# A nanobody against the cytochrome c oxidase copper chaperone

A glutamate sits at the head of a helix, just past a cluster of cysteines, in the cytochrome c oxidase copper chaperone from Opisthokonta. This small protein is the target, and the binder is a nanobody (VHH). Every structure and binding outcome here is predicted, not measured.

Target sequence: MSTLSAASLESSAGTGSTEQKKPLKPCCACPETKKVRDACIIEKGEEKCTDLIEAHKECMRALGFKI

Starting nanobody: QVQLQESGGGLVQPGGSLRLSCAASGSTSNIIMMGWYRQDPGKGRELVALILSRGRAVYAGSVKGRFTISRDNAKNTVYLEMSSLKPEDTAVYYCNANKLLEPGVLLEFWGQGTQVTVSS

Modelled complex:
């Protein structure tokens, strides 16, 4: 379903992404904390990545998701 | 409306240090995370460091151990302490803030960027 978000993204592209609404789904929210968590788990195993696991959970909870 | 003002960039030799600052002003309630991104010409922005409202920090692997992000909540300011700088750290550094508008909906804000150049 098309949204006004695409138009808003296009209008922001020339000046950077200022004041842009970002509705997010749980699968796709907090991508940066997810990336660093996943990289840590792959490299060192889950038990050595508690801080990054909590960082991703903290980011997700701050967005209002229940995890 | 949130305005982000970066400062502290400049020219530095390899192995040197810089401290970037980003002051947030305006309607700063419910900023749930702030961070620093950097961009080489012709490339996308990449995360450098992120700090959550409770103070937890996350770093890109390439800067972990060399950079430290911190936040002064009284001043609505985040800092990036950069040490052991390398030529590959050369980029424009952008401050980023995300304000929670509604559950699952953010407003994202960017600063104007500050140049960091590491060259002998």
């Amino acid at each position: 379903m098309s949204t006004l978000s695409a138009a808003s993204l296009e209008s922001s592209a020339g000046t950077g992404s200022t004041e842009q609404k970002k509705p997010l789904k749980p699968c796709c929210a907090c991508p940066e904390t997810k990336k660093v968590r996943d990289a840590c788990i792959i490299e060192k195993g889950e038990e050595k990545c508690t801080d990054l696991i909590e960082a991703h959970k903290e980011c997700m909870r701050a967005l209002g998701f229940k995890i | 409306q949130v305005q982000l003002q970066e400062s502290g960039g400049g020219l530095v030799q390899p192995g040197g240090s810089l401290r970037l600052s980003c002051a947030a002003s305006g309607s700063t309630s419910n900023i749930i995370m702030m961070g620093w991104y950097r961009q080489d010409p012709g490339k996308g922005r990449e995360l450098v460091a992120l700090i959550l409202s409770r103070g937890r920090a996350v770093y890109a692997g390439s800067v972990k151990g060399r950079f430290t992000i911190s936040r002064d909540n009284a001043k609505n300011t985040v800092y990036l302490e950069m040490s052991s700088l390398k030529p590959e750290d050369t980029a424009v550094y952008y401050c980023n803030a995300n304000k929670l508008l509604e559950p699952g909906v953010l407003l994202e804000f960017w600063g104007q960027g500050t140049q960091v150049t590491v060259s002998s």

Numbering runs sequentially along each chain, without an antibody scheme. Replacements are always in the binder, and each mutant is compared with the working design, the best one so far.

## CDR2 and the stem of CDR3

The first mutant is p.Leu52Phe, in CDR2. The starting nanobody has no reliable pose, so Leu52 has no known partners. The mutant matches the start in predicted binding. It also fails to dock convincingly, which says little about the larger ring, and Leu52 stays.

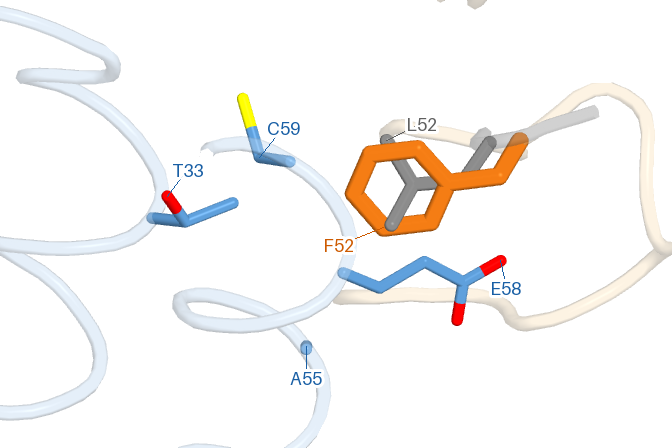
The p.Leu52Phe site with target Thr33, Ala55, Glu58 and Cys59, showing the old side chain in gray, the new one in orange and target residues in blue. In every panel, a dashed line is a polar contact in that particular model; the discussion ignores those that don't recur across predictions.

Mutant p.Asn98Arg changes a CDR3 residue whose contacts are likewise undefined. Predicted binding is enhanced. A pose emerges in which Arg98 forms a salt bridge with target Glu32. The long, positive side chain probably supplies an anchor that a short, neutral amide cannot. This becomes the working design.

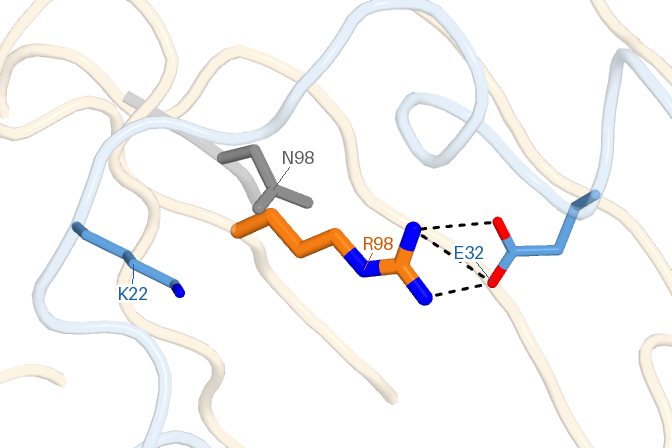
The p.Asn98Arg replacement with target Lys22 and Glu32.

Further along CDR3, p.Leu107Pro replaces a leucine that only grazes target Ser17. The prediction places it below the working design, and the pose becomes unreliable. With so little side-chain contact to lose, the likely cause is the backbone, which proline constrains and deprives of an amide hydrogen.

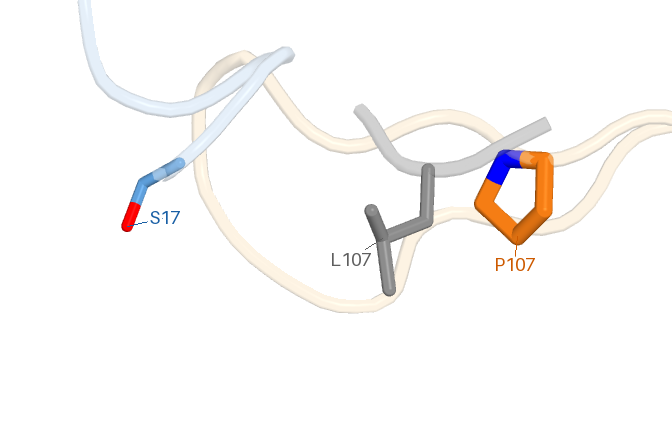
The p.Leu107Pro replacement with target Ser17.

Next, p.Arg98Leu replaces the arginine paired with target Glu32. It is expected to lower affinity, and no dependable pose remains. Neither leucine nor asparagine can offer the glutamate a countercharge, which supports the salt bridge as an anchor. Arg98 stays.

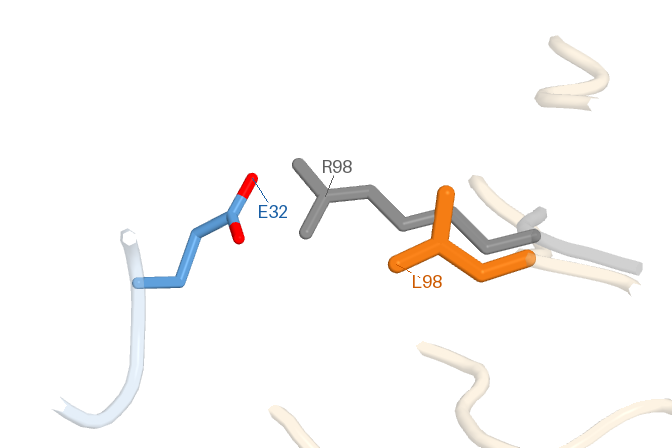
The p.Arg98Leu replacement with target Glu32.

## CDR3 and neighboring CDR1

In p.Glu108His, the outgoing glutamate makes only glancing contact with target Ser17. This mutant is about equal to the working design in modelled binding. The pose shifts, and His108 finds no lasting partner. Neither side chain appears to contribute much, and Glu108 is retained.

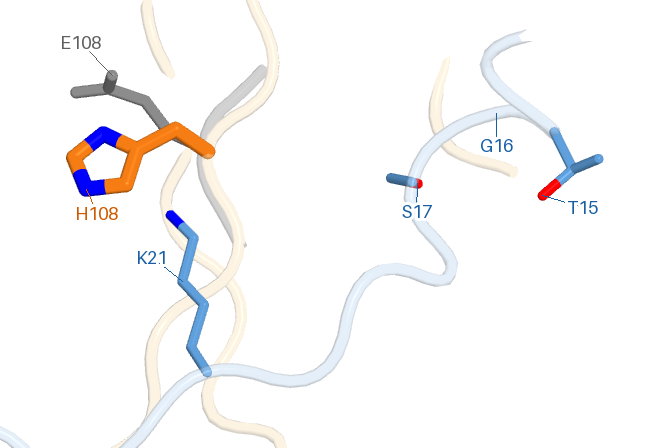
The p.Glu108His replacement with target Thr15, Gly16, Ser17 and Lys21.

Mutant p.Ile32Pro/p.Leu107Pro alters both Ile32 in CDR1, which rests against target Ala62 and Leu63, and Leu107, which brushes target Ser17. Predicted binding is diminished, and the docking becomes uncertain. Pro107 already has this effect alone, so Pro32 cannot be judged separately. Neither is kept.

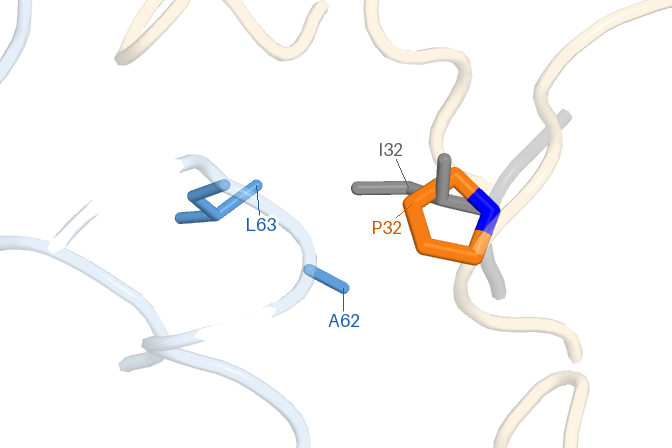
The p.Ile32Pro replacement with target Ala62 and Leu63.

With p.Gly104Tyr, a ring is added to a CDR3 glycine whose backbone hydrogen-bonds to the backbones of target Leu24 and Leu63. The prediction puts this mutant above the working design. Those bonds persist, and Tyr104 now lies against target Pro23, Gly64 and Phe65. Proline and phenylalanine are good partners for an aromatic ring, so the gain probably comes from burying nonpolar surface at a position the backbone already secures. Tyr104 is carried forward.

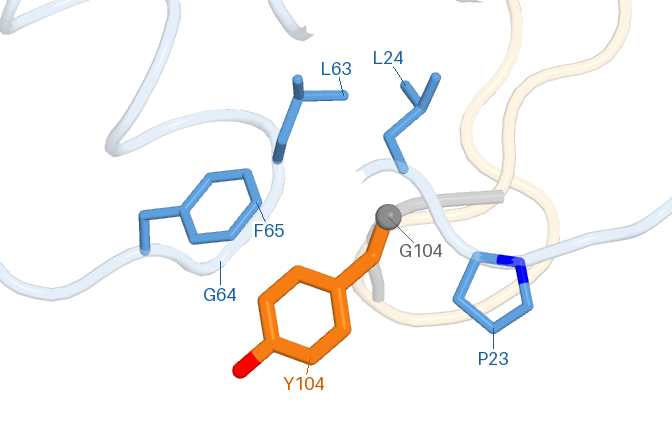
The p.Gly104Tyr replacement with target Pro23, Leu24, Leu63, Gly64 and Phe65.

Binder Leu107 now leans on target Lys21, and p.Leu107Val shortens it. Affinity is expected to stay about the same. Val107 has no persistent contact, and binder Tyr37 loses its packing against target Glu32. Both contacts seem dispensable here, but without a gain Leu107 stays.

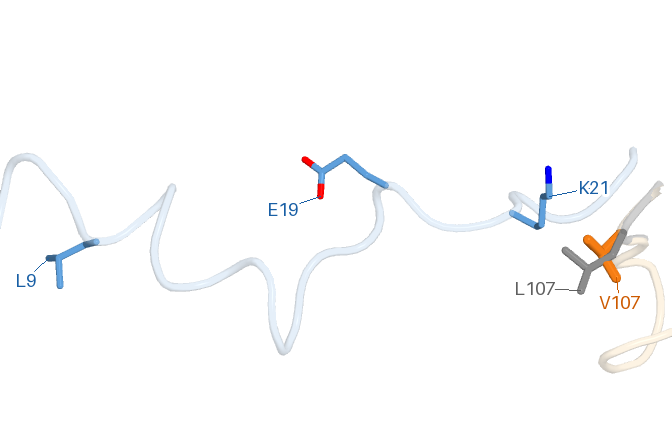
The p.Leu107Val replacement with target Leu9, Glu19 and Lys21.

Mutant p.Pro103Ile changes a proline at the fringe of target Leu63. It underperforms the working design in predicted binding. Ile103 merely skims target Leu63 and Gly64, while binder Val105 comes away from target Pro23. The proline may matter for shaping the loop so that its neighbors reach the target, and it is retained.

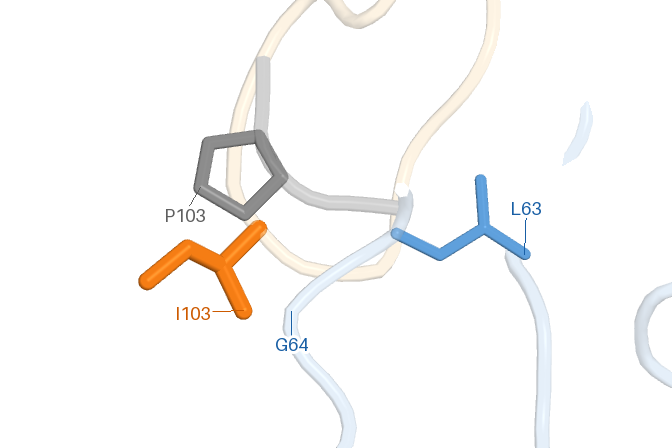
The p.Pro103Ile replacement with target Leu63 and Gly64.

In p.Leu100Tyr, the original leucine sits against target Leu63. Predicted binding is sharply diminished, and no credible pose survives. The leucine pair probably fits too closely to admit a longer, rigid ring with a polar tip. Leu100 stays.

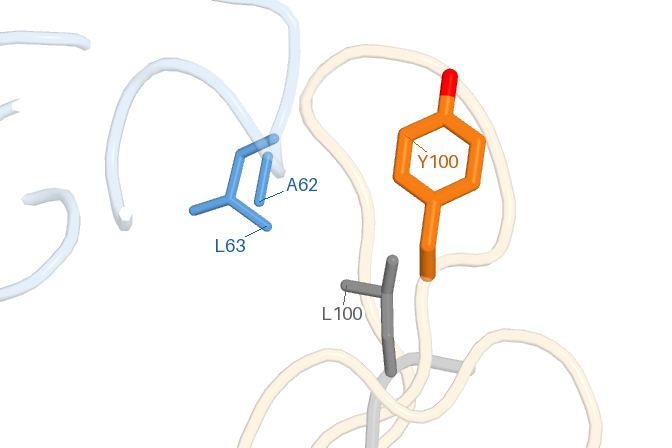
The p.Leu100Tyr replacement with target Ala62 and Leu63.

Binder Leu106 touches both target Leu24 and Leu63, and p.Leu106Phe makes it aromatic. The modelled binding falls below that of the working design. Phe106 keeps target Leu63 but loses Leu24, suggesting that a flat ring fits poorly between them. It is not kept.

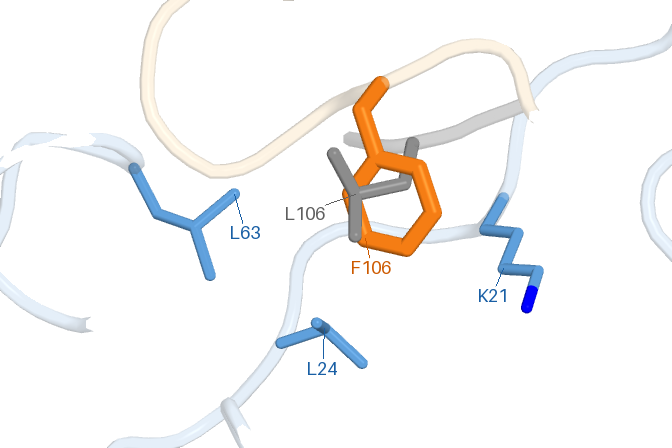
The p.Leu106Phe replacement with target Lys21, Leu24 and Leu63.

Mutant p.Leu106Trp puts a still larger ring in place of the same leucine. It is expected to lower affinity greatly. Trp106 meets target Lys22 and Leu63, and binder Tyr104 and Val105 both lose target Pro23. New contacts, from binder Leu52 to target Ala55 and binder Leu107 to target Gln20, do not compensate. Bulk here seems to pry the loop from its seat, so Leu106 remains.

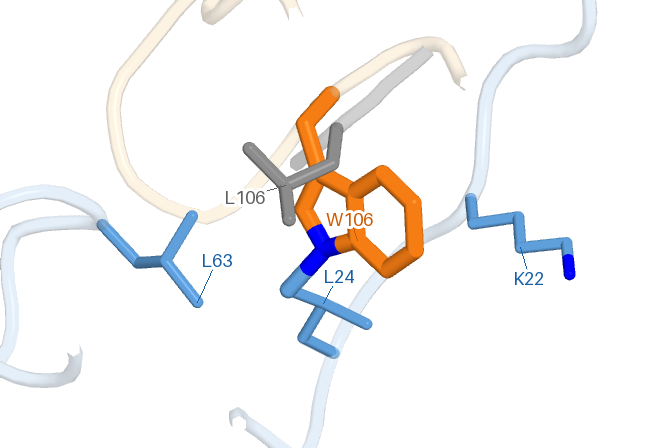
The p.Leu106Trp replacement with target Lys22, Leu24 and Leu63, with the old binder laid onto the new pose.

Next, p.Leu107His changes the leucine resting on target Lys21. The mutant roughly matches the working design in predicted binding. His107 holds no steady contact, and binder Val105 also loses target Lys21. As with valine, packing on this flexible lysine seems to count for little, and the working design is unchanged.

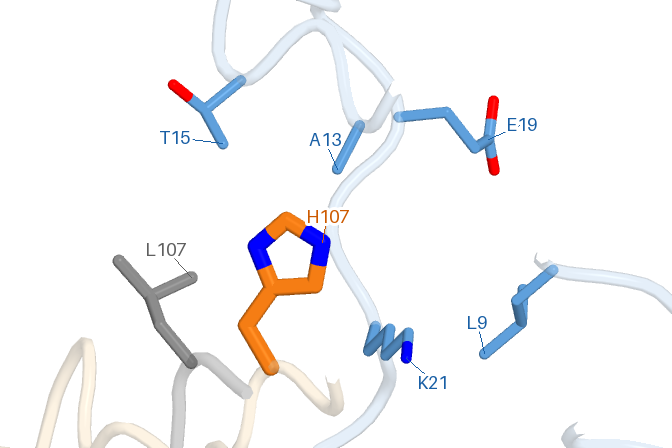
The p.Leu107His replacement with target Leu9, Ala13, Thr15, Glu19 and Lys21.

## CDR2 beside the target helix

Mutant p.Arg54His replaces an arginine that lies against target Glu58. Predicted binding is diminished, although His54 makes a hydrogen bond to that glutamate. A mostly neutral histidine may give up favorable electrostatics near this acidic stretch of helix. Arg54 stays.

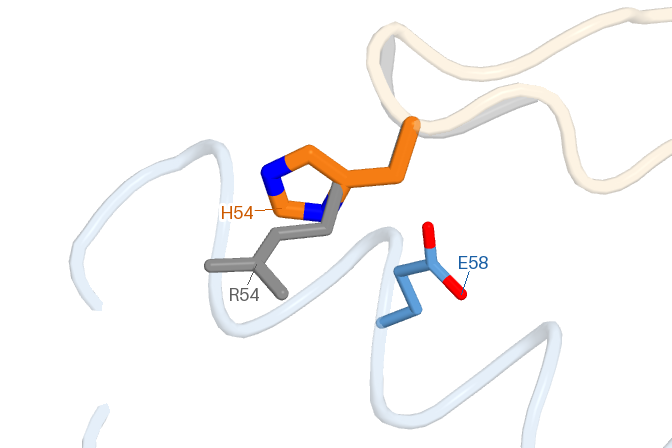
The p.Arg54His replacement with target Glu58.

With p.Arg54Asn, the same arginine beside target Glu58 becomes a small amide. The prediction again places the mutant below the working design. Asn54 also hydrogen-bonds to the glutamate, so both results suggest that such a bond does not make up for arginine's charge or reach. This replacement is dropped too.

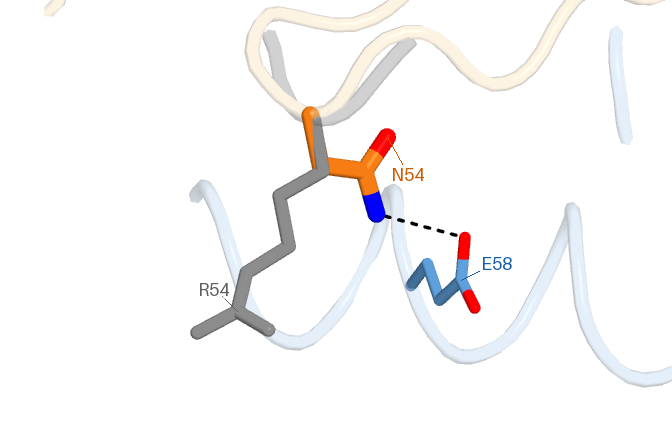
The p.Arg54Asn replacement with target Glu58.

## CDR1 and CDR3 around target Leu63

Mutant p.Ile32Tyr/p.Leu106Ala enlarges Ile32, which contacts target Ala62 and Leu63, and trims Leu106, which contacts target Leu24 and Leu63. The pair is expected to raise affinity. Tyr32 keeps the isoleucine's partners, while Ala106 only just reaches target Leu63. Binder Leu52 gains target Ala55, and binder Arg54 no longer rests on target Glu58. Tyrosine may cover the helix end better, or alanine may relieve crowding, but neither is tested alone. Both are carried forward.

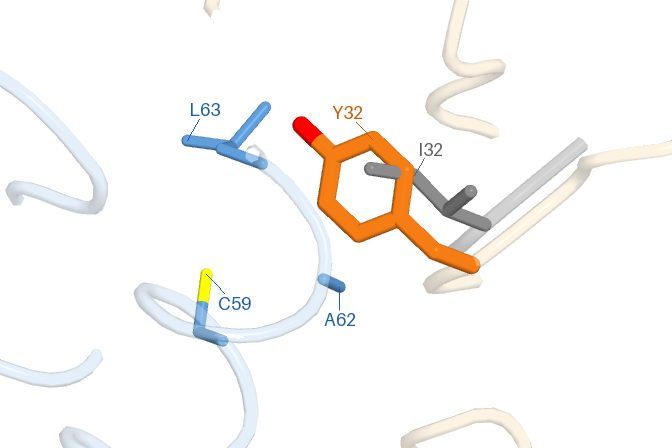
The p.Ile32Tyr replacement with target Cys59, Ala62 and Leu63.

In p.Tyr104Phe, the hydroxyl is removed from the ring lying against target Pro23, Gly64 and Phe65. Modelled binding is comparable to the working design's. Phe104 keeps that packing and the backbone bonds to target Leu24 and Leu63, which points to the ring as the useful part. Tyr104 remains.

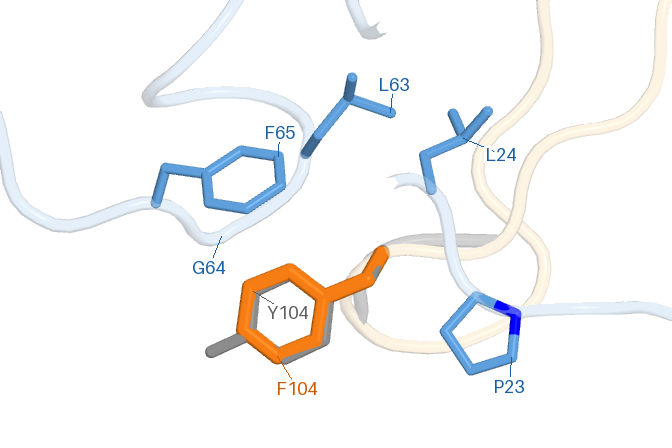
The p.Tyr104Phe replacement with target Pro23, Leu24, Leu63, Gly64 and Phe65.

Mutant p.Met33Tyr changes a CDR1 methionine in contact with target Cys59. Predicted binding is enhanced. Tyr33 trades that contact for a hydrogen bond to target Glu32, and binder Phe109 gains packing against target Leu4. Unlike methionine, tyrosine can donate a hydrogen bond to the carboxylate, plausibly reinforcing the anchor at Arg98. The replacement is kept.

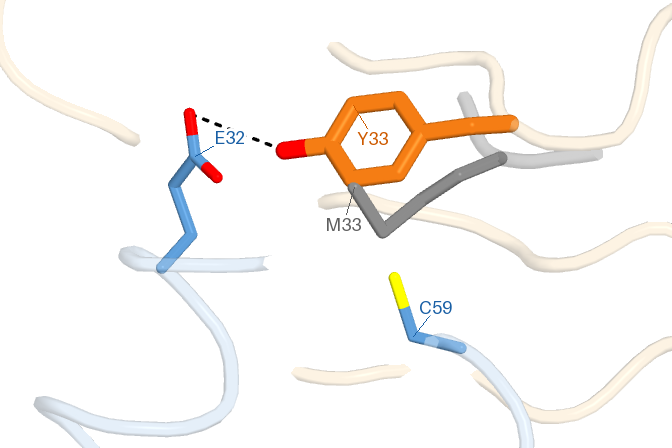
The p.Met33Tyr replacement with target Glu32 and Cys59.

## The assembled interface

The best design overall is p.Ile32Tyr/p.Met33Tyr/p.Asn98Arg/p.Gly104Tyr/p.Leu106Ala. Its predicted binding is far better than the start's, although the modelled interface is only moderately confident.

Final nanobody: QVQLQESGGGLVQPGGSLRLSCAASGSTSNIYYMGWYRQDPGKGRELVALILSRGRAVYAGSVKGRFTISRDNAKNTVYLEMSSLKPEDTAVYYCNARKLLEPYVALEFWGQGTQVTVSS

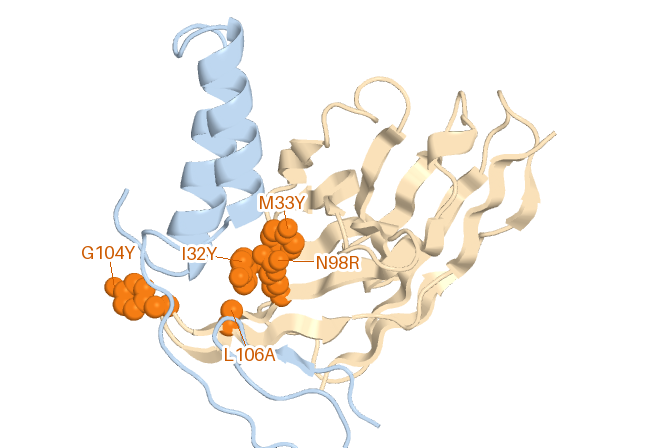
The whole final complex, with the target in pale blue, the binder in pale orange and side chains that differ from the start as orange spheres.

## What this target wants

The predictions favor surrounding target Glu32 with a positive charge and hydrogen-bond donors: binder Arg98 for the salt bridge, supported by Tyr33 and framework Tyr37. Around target Leu63 they favor nonpolar packing of the right size, with leucine at binder position 100 and, as a pair, Tyr32 and Ala106. Position 104 suits tyrosine or phenylalanine, with its ring against target Pro23, Gly64 and Phe65 and its backbone bonded to the target.

In CDR2, arginine is preferred at position 54, though the final model's salt bridge to target Glu58 comes from the untested Arg56. That model also has the backbones of binder Ala106 and Glu108 bonded to target Ala7 and Ser5, while the side chains at 107 and 108 appear fairly tolerant in the earlier mutants.

The predictions disfavor losing the charge at binder position 98 or 54, exchanging Pro103 for isoleucine, placing proline at 107 and, most strongly, forcing a large ring into position 100 or 106.